The binder covered a surface of a DUF6908 domain-containing protein from Bacteroidales that ran from strands and loops rich in phenylalanine and isoleucine across to a helical face of mixed polar and nonpolar residues. It was a 66-residue minibinder, and it met this surface with two helices.

Target sequence: MKTLNERATEILKALLAVRAKKLKIKNASQTIHVKLTDCIGKYNLISLTQHIEINGVLFRDPEVIFAFNTIKRQFIPYHYINDFFEIEKCCATPTVEGLIPRNEIDQHNLACFVNRWLLQLTSKLEIQWMRNE

Starting binder sequence: QAEFLRRLLRYFRGEFRRFEREGERRIRARRRAGLSLDEIADASDDEQFDFEEEAKRRIFETLAAN

All structures and all shifts in binding described here came from computation, and none was checked by measurement.

In the starting model, the binder's first helix lay along target I54, F59 and the stretch from D83 to K89. Its second helix began against the target helix that carries I105, N109, F113 and R116, then crossed target F85 and F84 to end near I52 and I54. Each step made one edit to the working design, meaning the best binder so far, and was judged against it.

The first step was R31Q, in the first helix, where the arginine only grazed target I105. In the prediction, the change seemed to hurt. The glutamine variant could not be placed on the target with confidence, so there were no reliable contacts to explain the loss. R31 stayed.

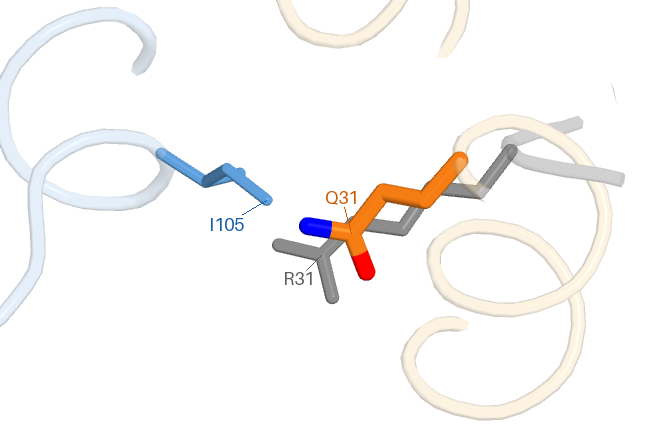
R31Q beside target I105, with the old side chain in gray, the new one in orange and the target in blue. These views use one predicted model apiece and draw its polar contacts as dashes; the text follows the consensus of the predictions, so the two can differ.

F16Y added a hydroxyl to a first-helix ring that rested on target I87. Relative to the working design, it strengthened the predicted association. The tyrosine kept I87 and also reached target F85. Elsewhere, binder I27 met target I105, while binder D45 lost its backbone hydrogen bond to target N109. Broader coverage of nonpolar surface was the likely benefit, and Y16 was carried forward.

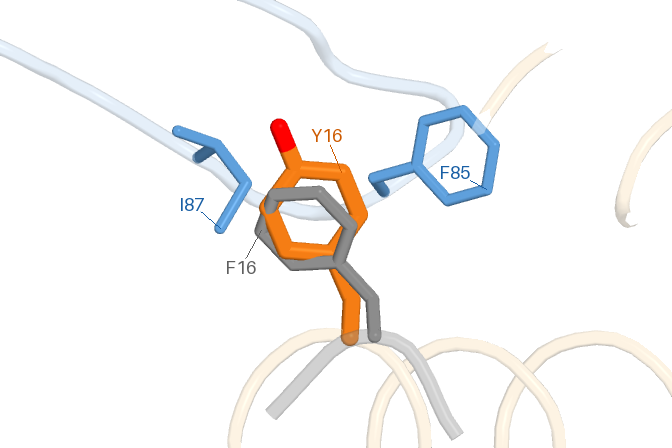
F16Y with target F85 and I87.

R13K exchanged one positive side chain for another in the first helix. The arginine had hydrogen-bonded to the backbone of target D83 and F84, lain against F85 and E86, and formed a salt bridge with E86. The computed effect on this binder was lower affinity. Lysine retained only the packing and salt bridge with E86. Binder D45 regained its bond to target N109, and binder A41 lost contact with that residue. Keeping the charge apparently did not make up for letting go of the rest of the target loop, and R13 was retained.

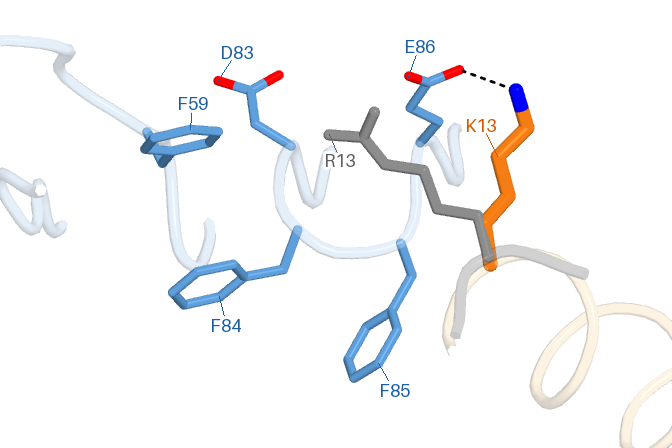
R13K with target F59 and the stretch from D83 to E86.

L9W put a much larger side chain at a first-helix position that sat against target F59 and F84. Given this edit, the binder was expected to bind far worse. No dependable model of the complex emerged. The indole may have been too bulky for a space beside two phenylalanines, though no new contacts were available to test that idea. The edit was dropped.

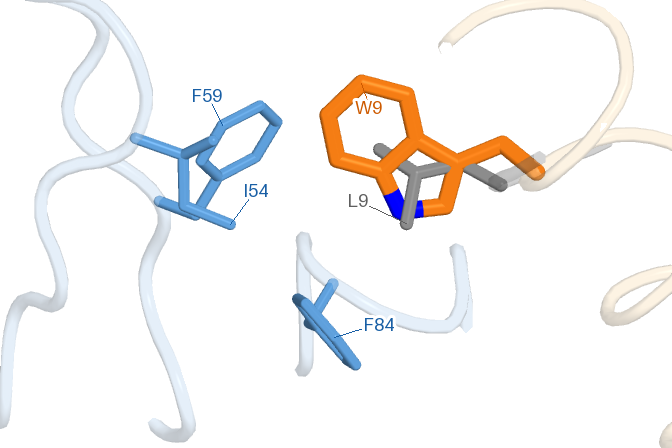
L9W near target I54, F59 and F84.

R13Q returned to the arginine that held the target backbone at D83 and F84 and contacted F85 and E86. The model expected binding to hold about level. Glutamine gave up the salt bridge but kept the hydrogen bond to F84 and the packing on F85 and E86, while binder F60 picked up target F84. Set beside lysine, this suggested that fit against the loop mattered more than positive charge. With no clear gain, R13 remained.

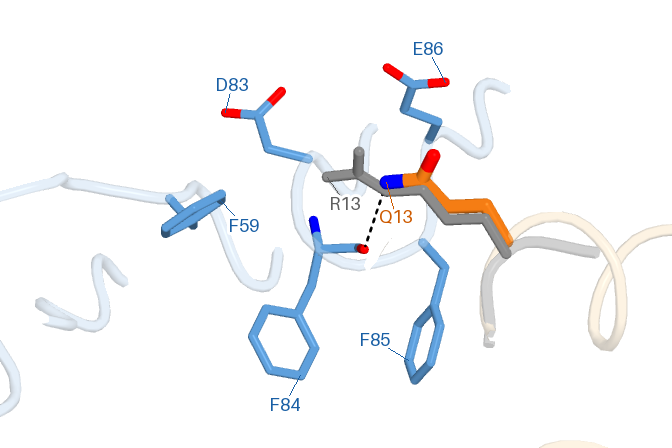
R13Q beside target D83, F84, F85 and E86.

E52M replaced a second-helix glutamate that leaned on target F85 with a nonpolar side chain of similar length. Predicted affinity was compromised. Methionine still touched F85, and binder F49 and K56 gained packing on target F113 and D61, respectively. However, binder A41 came away from target N109, and binder F60 from target I52. These mixed shifts gave no clear cause, and the working design kept E52.

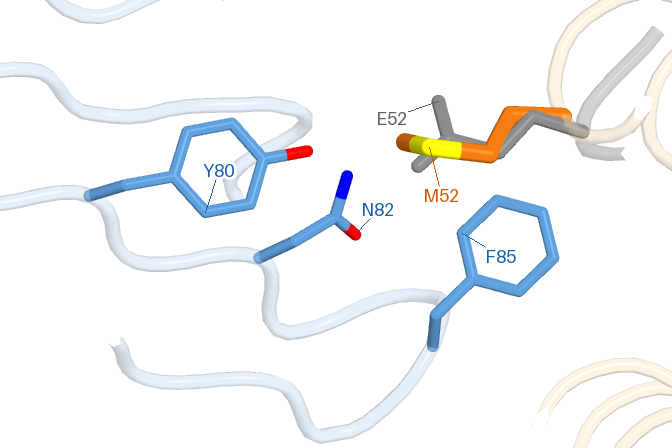
E52M with target Y80, N82 and F85.

D45H changed a second-helix aspartate that lay against target C112 and formed a salt bridge with R116. The change seemed to help modelled binding. Histidine kept C112, added target F113 and hydrogen-bonded to R116. Binder K56 also packed against target D61 and binder F60 against target F84, although binder A41 lost target N109. A largely neutral residue probably suited the nonpolar C112 and F113 patch better than a carboxylate did. H45 entered the working design.

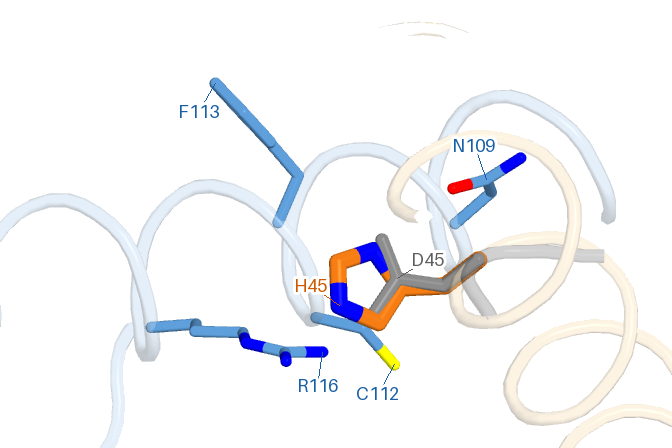
D45H facing target N109, C112, F113 and R116.

K56I altered a second-helix lysine that touched target F84 and D61 and paired with the charge of D61. Compared with the working design, the computed association was much weaker. Isoleucine contacted target F84 and F85 but had nothing to offer D61. The likely cost was an acidic group left at the interface without its partner, which the extra nonpolar contact could not repay. K56 was kept.

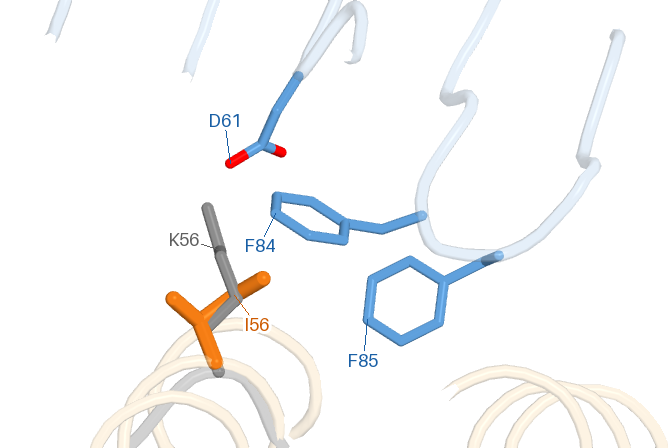
K56I with target D61, F84 and F85.

S44T added a methyl group to a second-helix serine that just brushed target N109. The predicted result was a drop in affinity. Threonine made the same marginal contact, so the interface did not explain the outcome. Its branching close to the backbone, generally unfavorable in a helix, was one possible cause. S44 stayed.

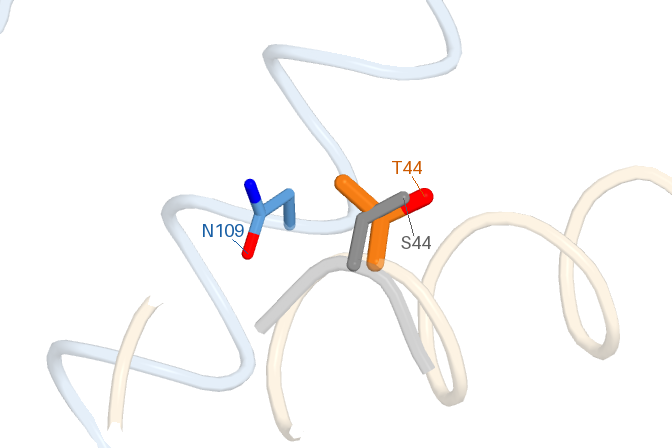
S44T next to target N109.

H45A cut back to a methyl group the histidine that covered target C112 and F113 and hydrogen-bonded to R116. With this edit, the binder was predicted to bind far better. Alanine lost the bond to R116 but nestled against target N109, C112 and F113, and its backbone hydrogen-bonded to N109. Binder Q48 and F49 both gained target F113, and binder D38 formed a salt bridge with target K2, while binder I40 left target I105. The small side chain probably let the second helix settle more snugly on the target helix. A45 was carried forward with Y16.

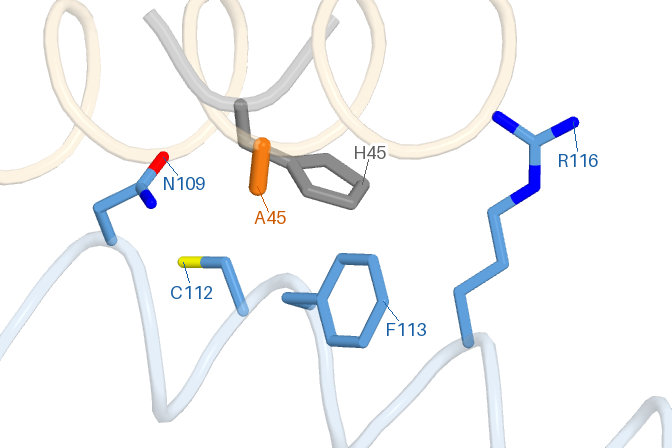
H45A with target N109, C112, F113 and R116.

A45N placed an amide where alanine fitted against target N109, C112 and F113. The model expected binding to fall sharply. Asparagine hydrogen-bonded to the backbone of N109 but packed only against F113. Binder A41 gained target N109 and C112, whereas binder L37 lost target E104 and I105, and binder Q48 lost its hydrogen bond to N109. A larger, polar group seemed to disturb the seating of the helix. Size was unlikely to be the whole story, since histidine had outranked the smaller aspartate. A45 remained.

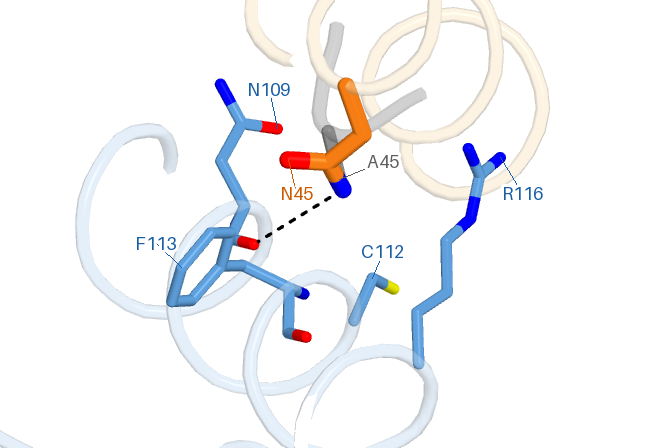
A45N among target N109, C112, F113 and R116.

D42Q lengthened and neutralized a second-helix residue at the fringe of target C112. Computed affinity was essentially unaltered. Glutamine made fuller contact with C112, and binder R17 gained a hydrogen bond to the backbone of target F85. These additions were apparently worth too little to matter, and the edit was not adopted.

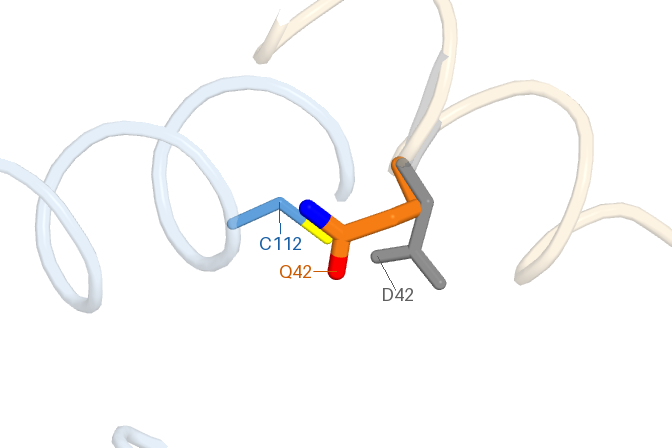
D42Q beside target C112.

Y16N removed the first-helix ring that spanned target F85 and I87. The change appeared to harm predicted binding. Asparagine still touched both residues, so the identity of its neighbors did not account for the loss. A short polar amide presumably covered them less well than an aromatic ring. Y16 stayed in place.

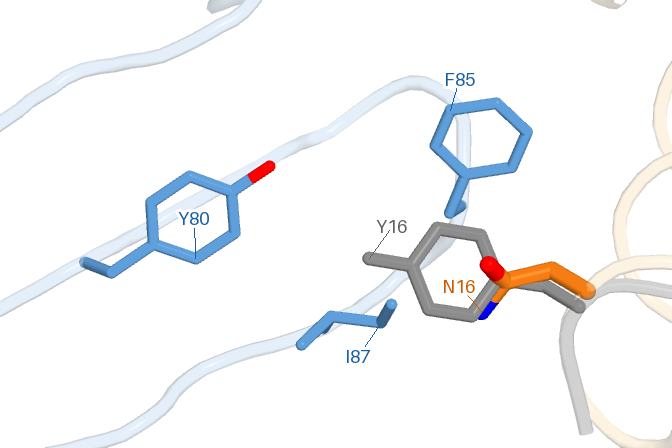
Y16N with target Y80, F85 and I87.

F60L trimmed a side chain near the end of the second helix that reached target I52, I54 and F84. Relative to the working design, the modelled association hardly changed. Leucine kept only I52, and binder K56 came close to the like charge of target K124. The ring's additional contacts therefore seemed to contribute little, but with no improvement F60 was retained.

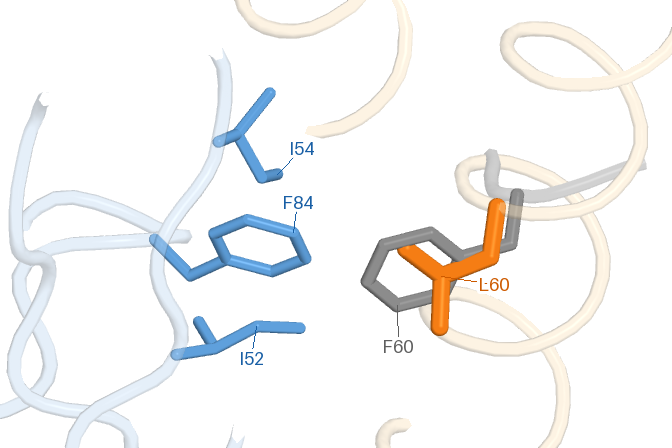
F60L near target I52, I54 and F84.

D42E kept the charge of the aspartate that skimmed target C112 and extended it by one carbon. This left predicted affinity about where it was. Glutamate rested on C112, as glutamine had. Together the two edits suggested that neither reach nor charge counted for much at this position, and D42 stayed.

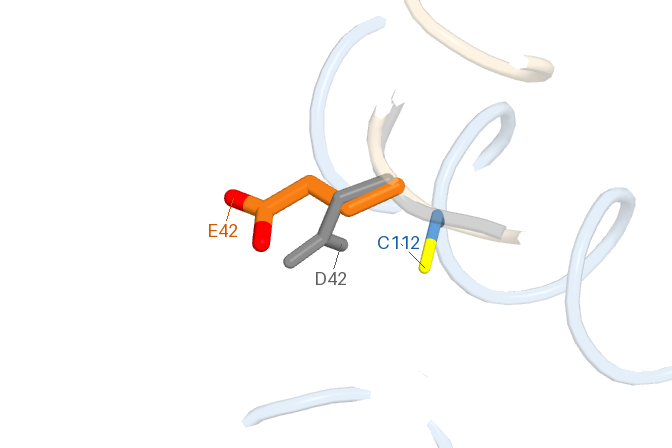
D42E with target C112.

R13I put a nonpolar side chain in place of the arginine, which at this point bonded to the backbone of target D83 and F84, lay across F84, F85 and E86, and paired with the charge of E86. Given isoleucine, the binder was expected to bind about as well as before. All of those polar bonds disappeared, leaving packing on F85 and E86. Arginine, glutamine and isoleucine each touched target F85 and lysine did not, which made that contact the most plausible common requirement. R13 was kept.

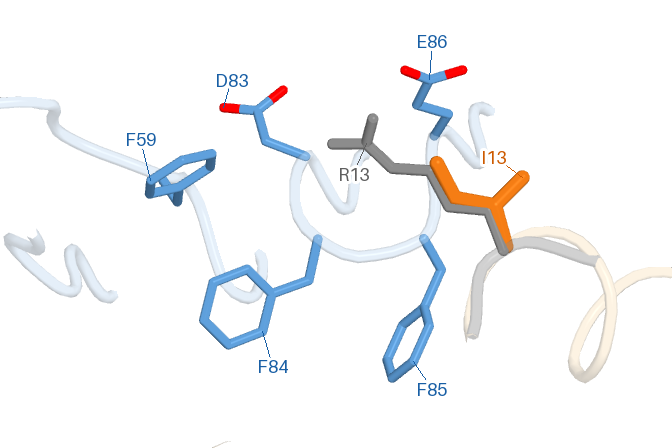
R13I alongside target F59, D83, F84, F85 and E86.

D38Y replaced the aspartate early in the second helix that formed a salt bridge with target K2. The model expected binding to fall. Tyrosine made only glancing contact with K2, and binder Q48 lost its hydrogen bond to target N109. The edit seemed to surrender a charge pair without finding a surface for the ring, and it was set aside.

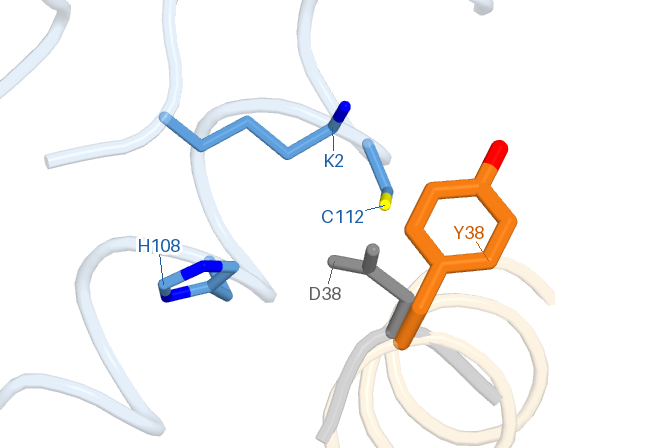
D38Y with target K2, H108 and C112.

D46N took the charge from a second-helix aspartate that paired with target R116. Predicted affinity came out effectively unchanged. Asparagine held R116 through a hydrogen bond, which was apparently an adequate substitute for the salt bridge here. The working design kept D46.

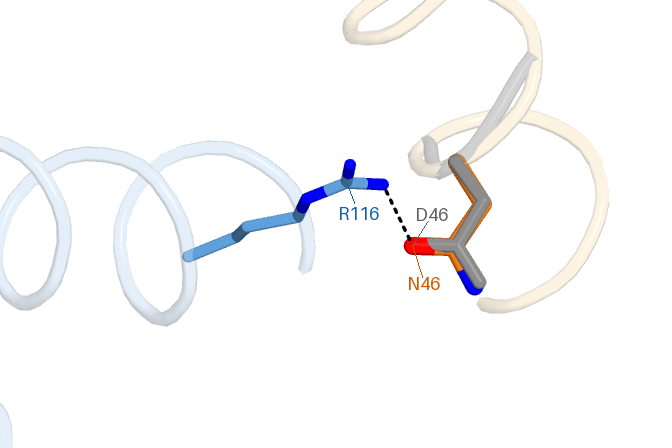
D46N facing target R116.

F49Y added a hydroxyl to the second-helix ring that lay on target F113, R116, W117 and Q120. The change seemed to do little to computed binding. Tyrosine preserved the same packing, while binder E53 lost a hydrogen bond to target Q120. The ring common to both residues probably did the useful work, and F49 remained.

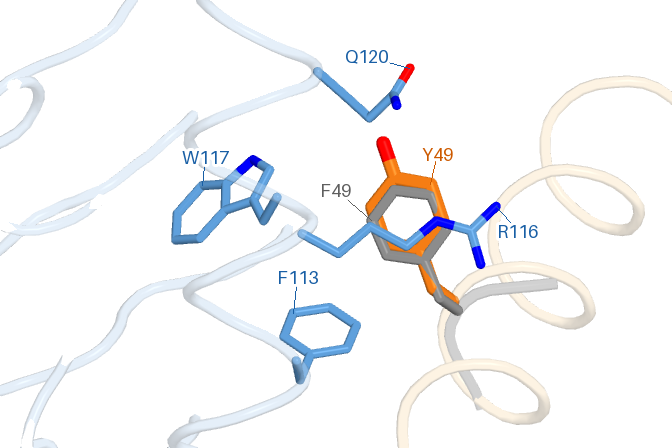
F49Y with target F113, R116, W117 and Q120.

The best design overall was F16Y/D45A, with the alanine reached by way of histidine. It was predicted to bind far better than the starting design, and its interface was modelled with confidence.

Final binder sequence: QAEFLRRLLRYFRGEYRRFEREGERRIRARRRAGLSLDEIADASADEQFDFEEEAKRRIFETLAAN

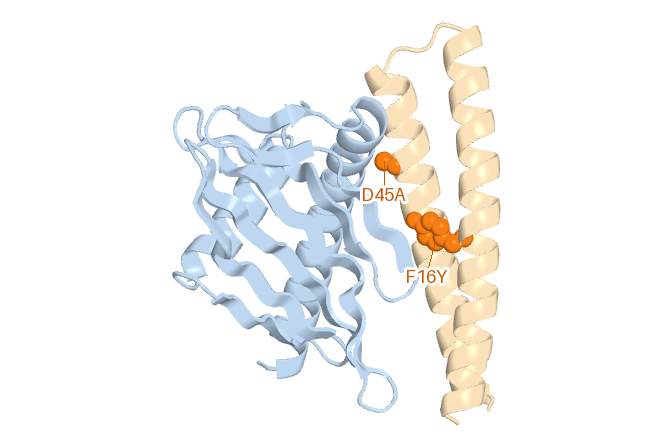
The whole final complex, with the target in pale blue, the binder in pale orange and the side chains that differ from the start as orange spheres.

Against the target helix, the predictions favored a small nonpolar residue at binder position 45. Alanine there fitted against target N109, C112 and F113, with binder Q48 and an aromatic ring at position 49 packed alongside. Aspartate, histidine and asparagine all ranked below it. Against the target's strands and loops, the predictions favored an aromatic residue at binder position 16, preferably tyrosine, to cover target F85 and I87, and leucine at position 9 beside target F59 and F84. Binder position 13 appeared to need a side chain that lay on target F85, whether charged or not.

Among the charge pairs, the predictions favored keeping binder K56 opposite target D61 and binder D38 opposite target K2, while binder position 46 could meet target R116 with a neutral amide. Binder position 42 tolerated longer polar residues, and position 60 accepted leucine. The edits most worth avoiding were tryptophan at 9, asparagine at 45 and isoleucine at 56. Smaller predicted losses argued against lysine at 13, asparagine at 16, glutamine at 31, tyrosine at 38, threonine at 44 and methionine at 52.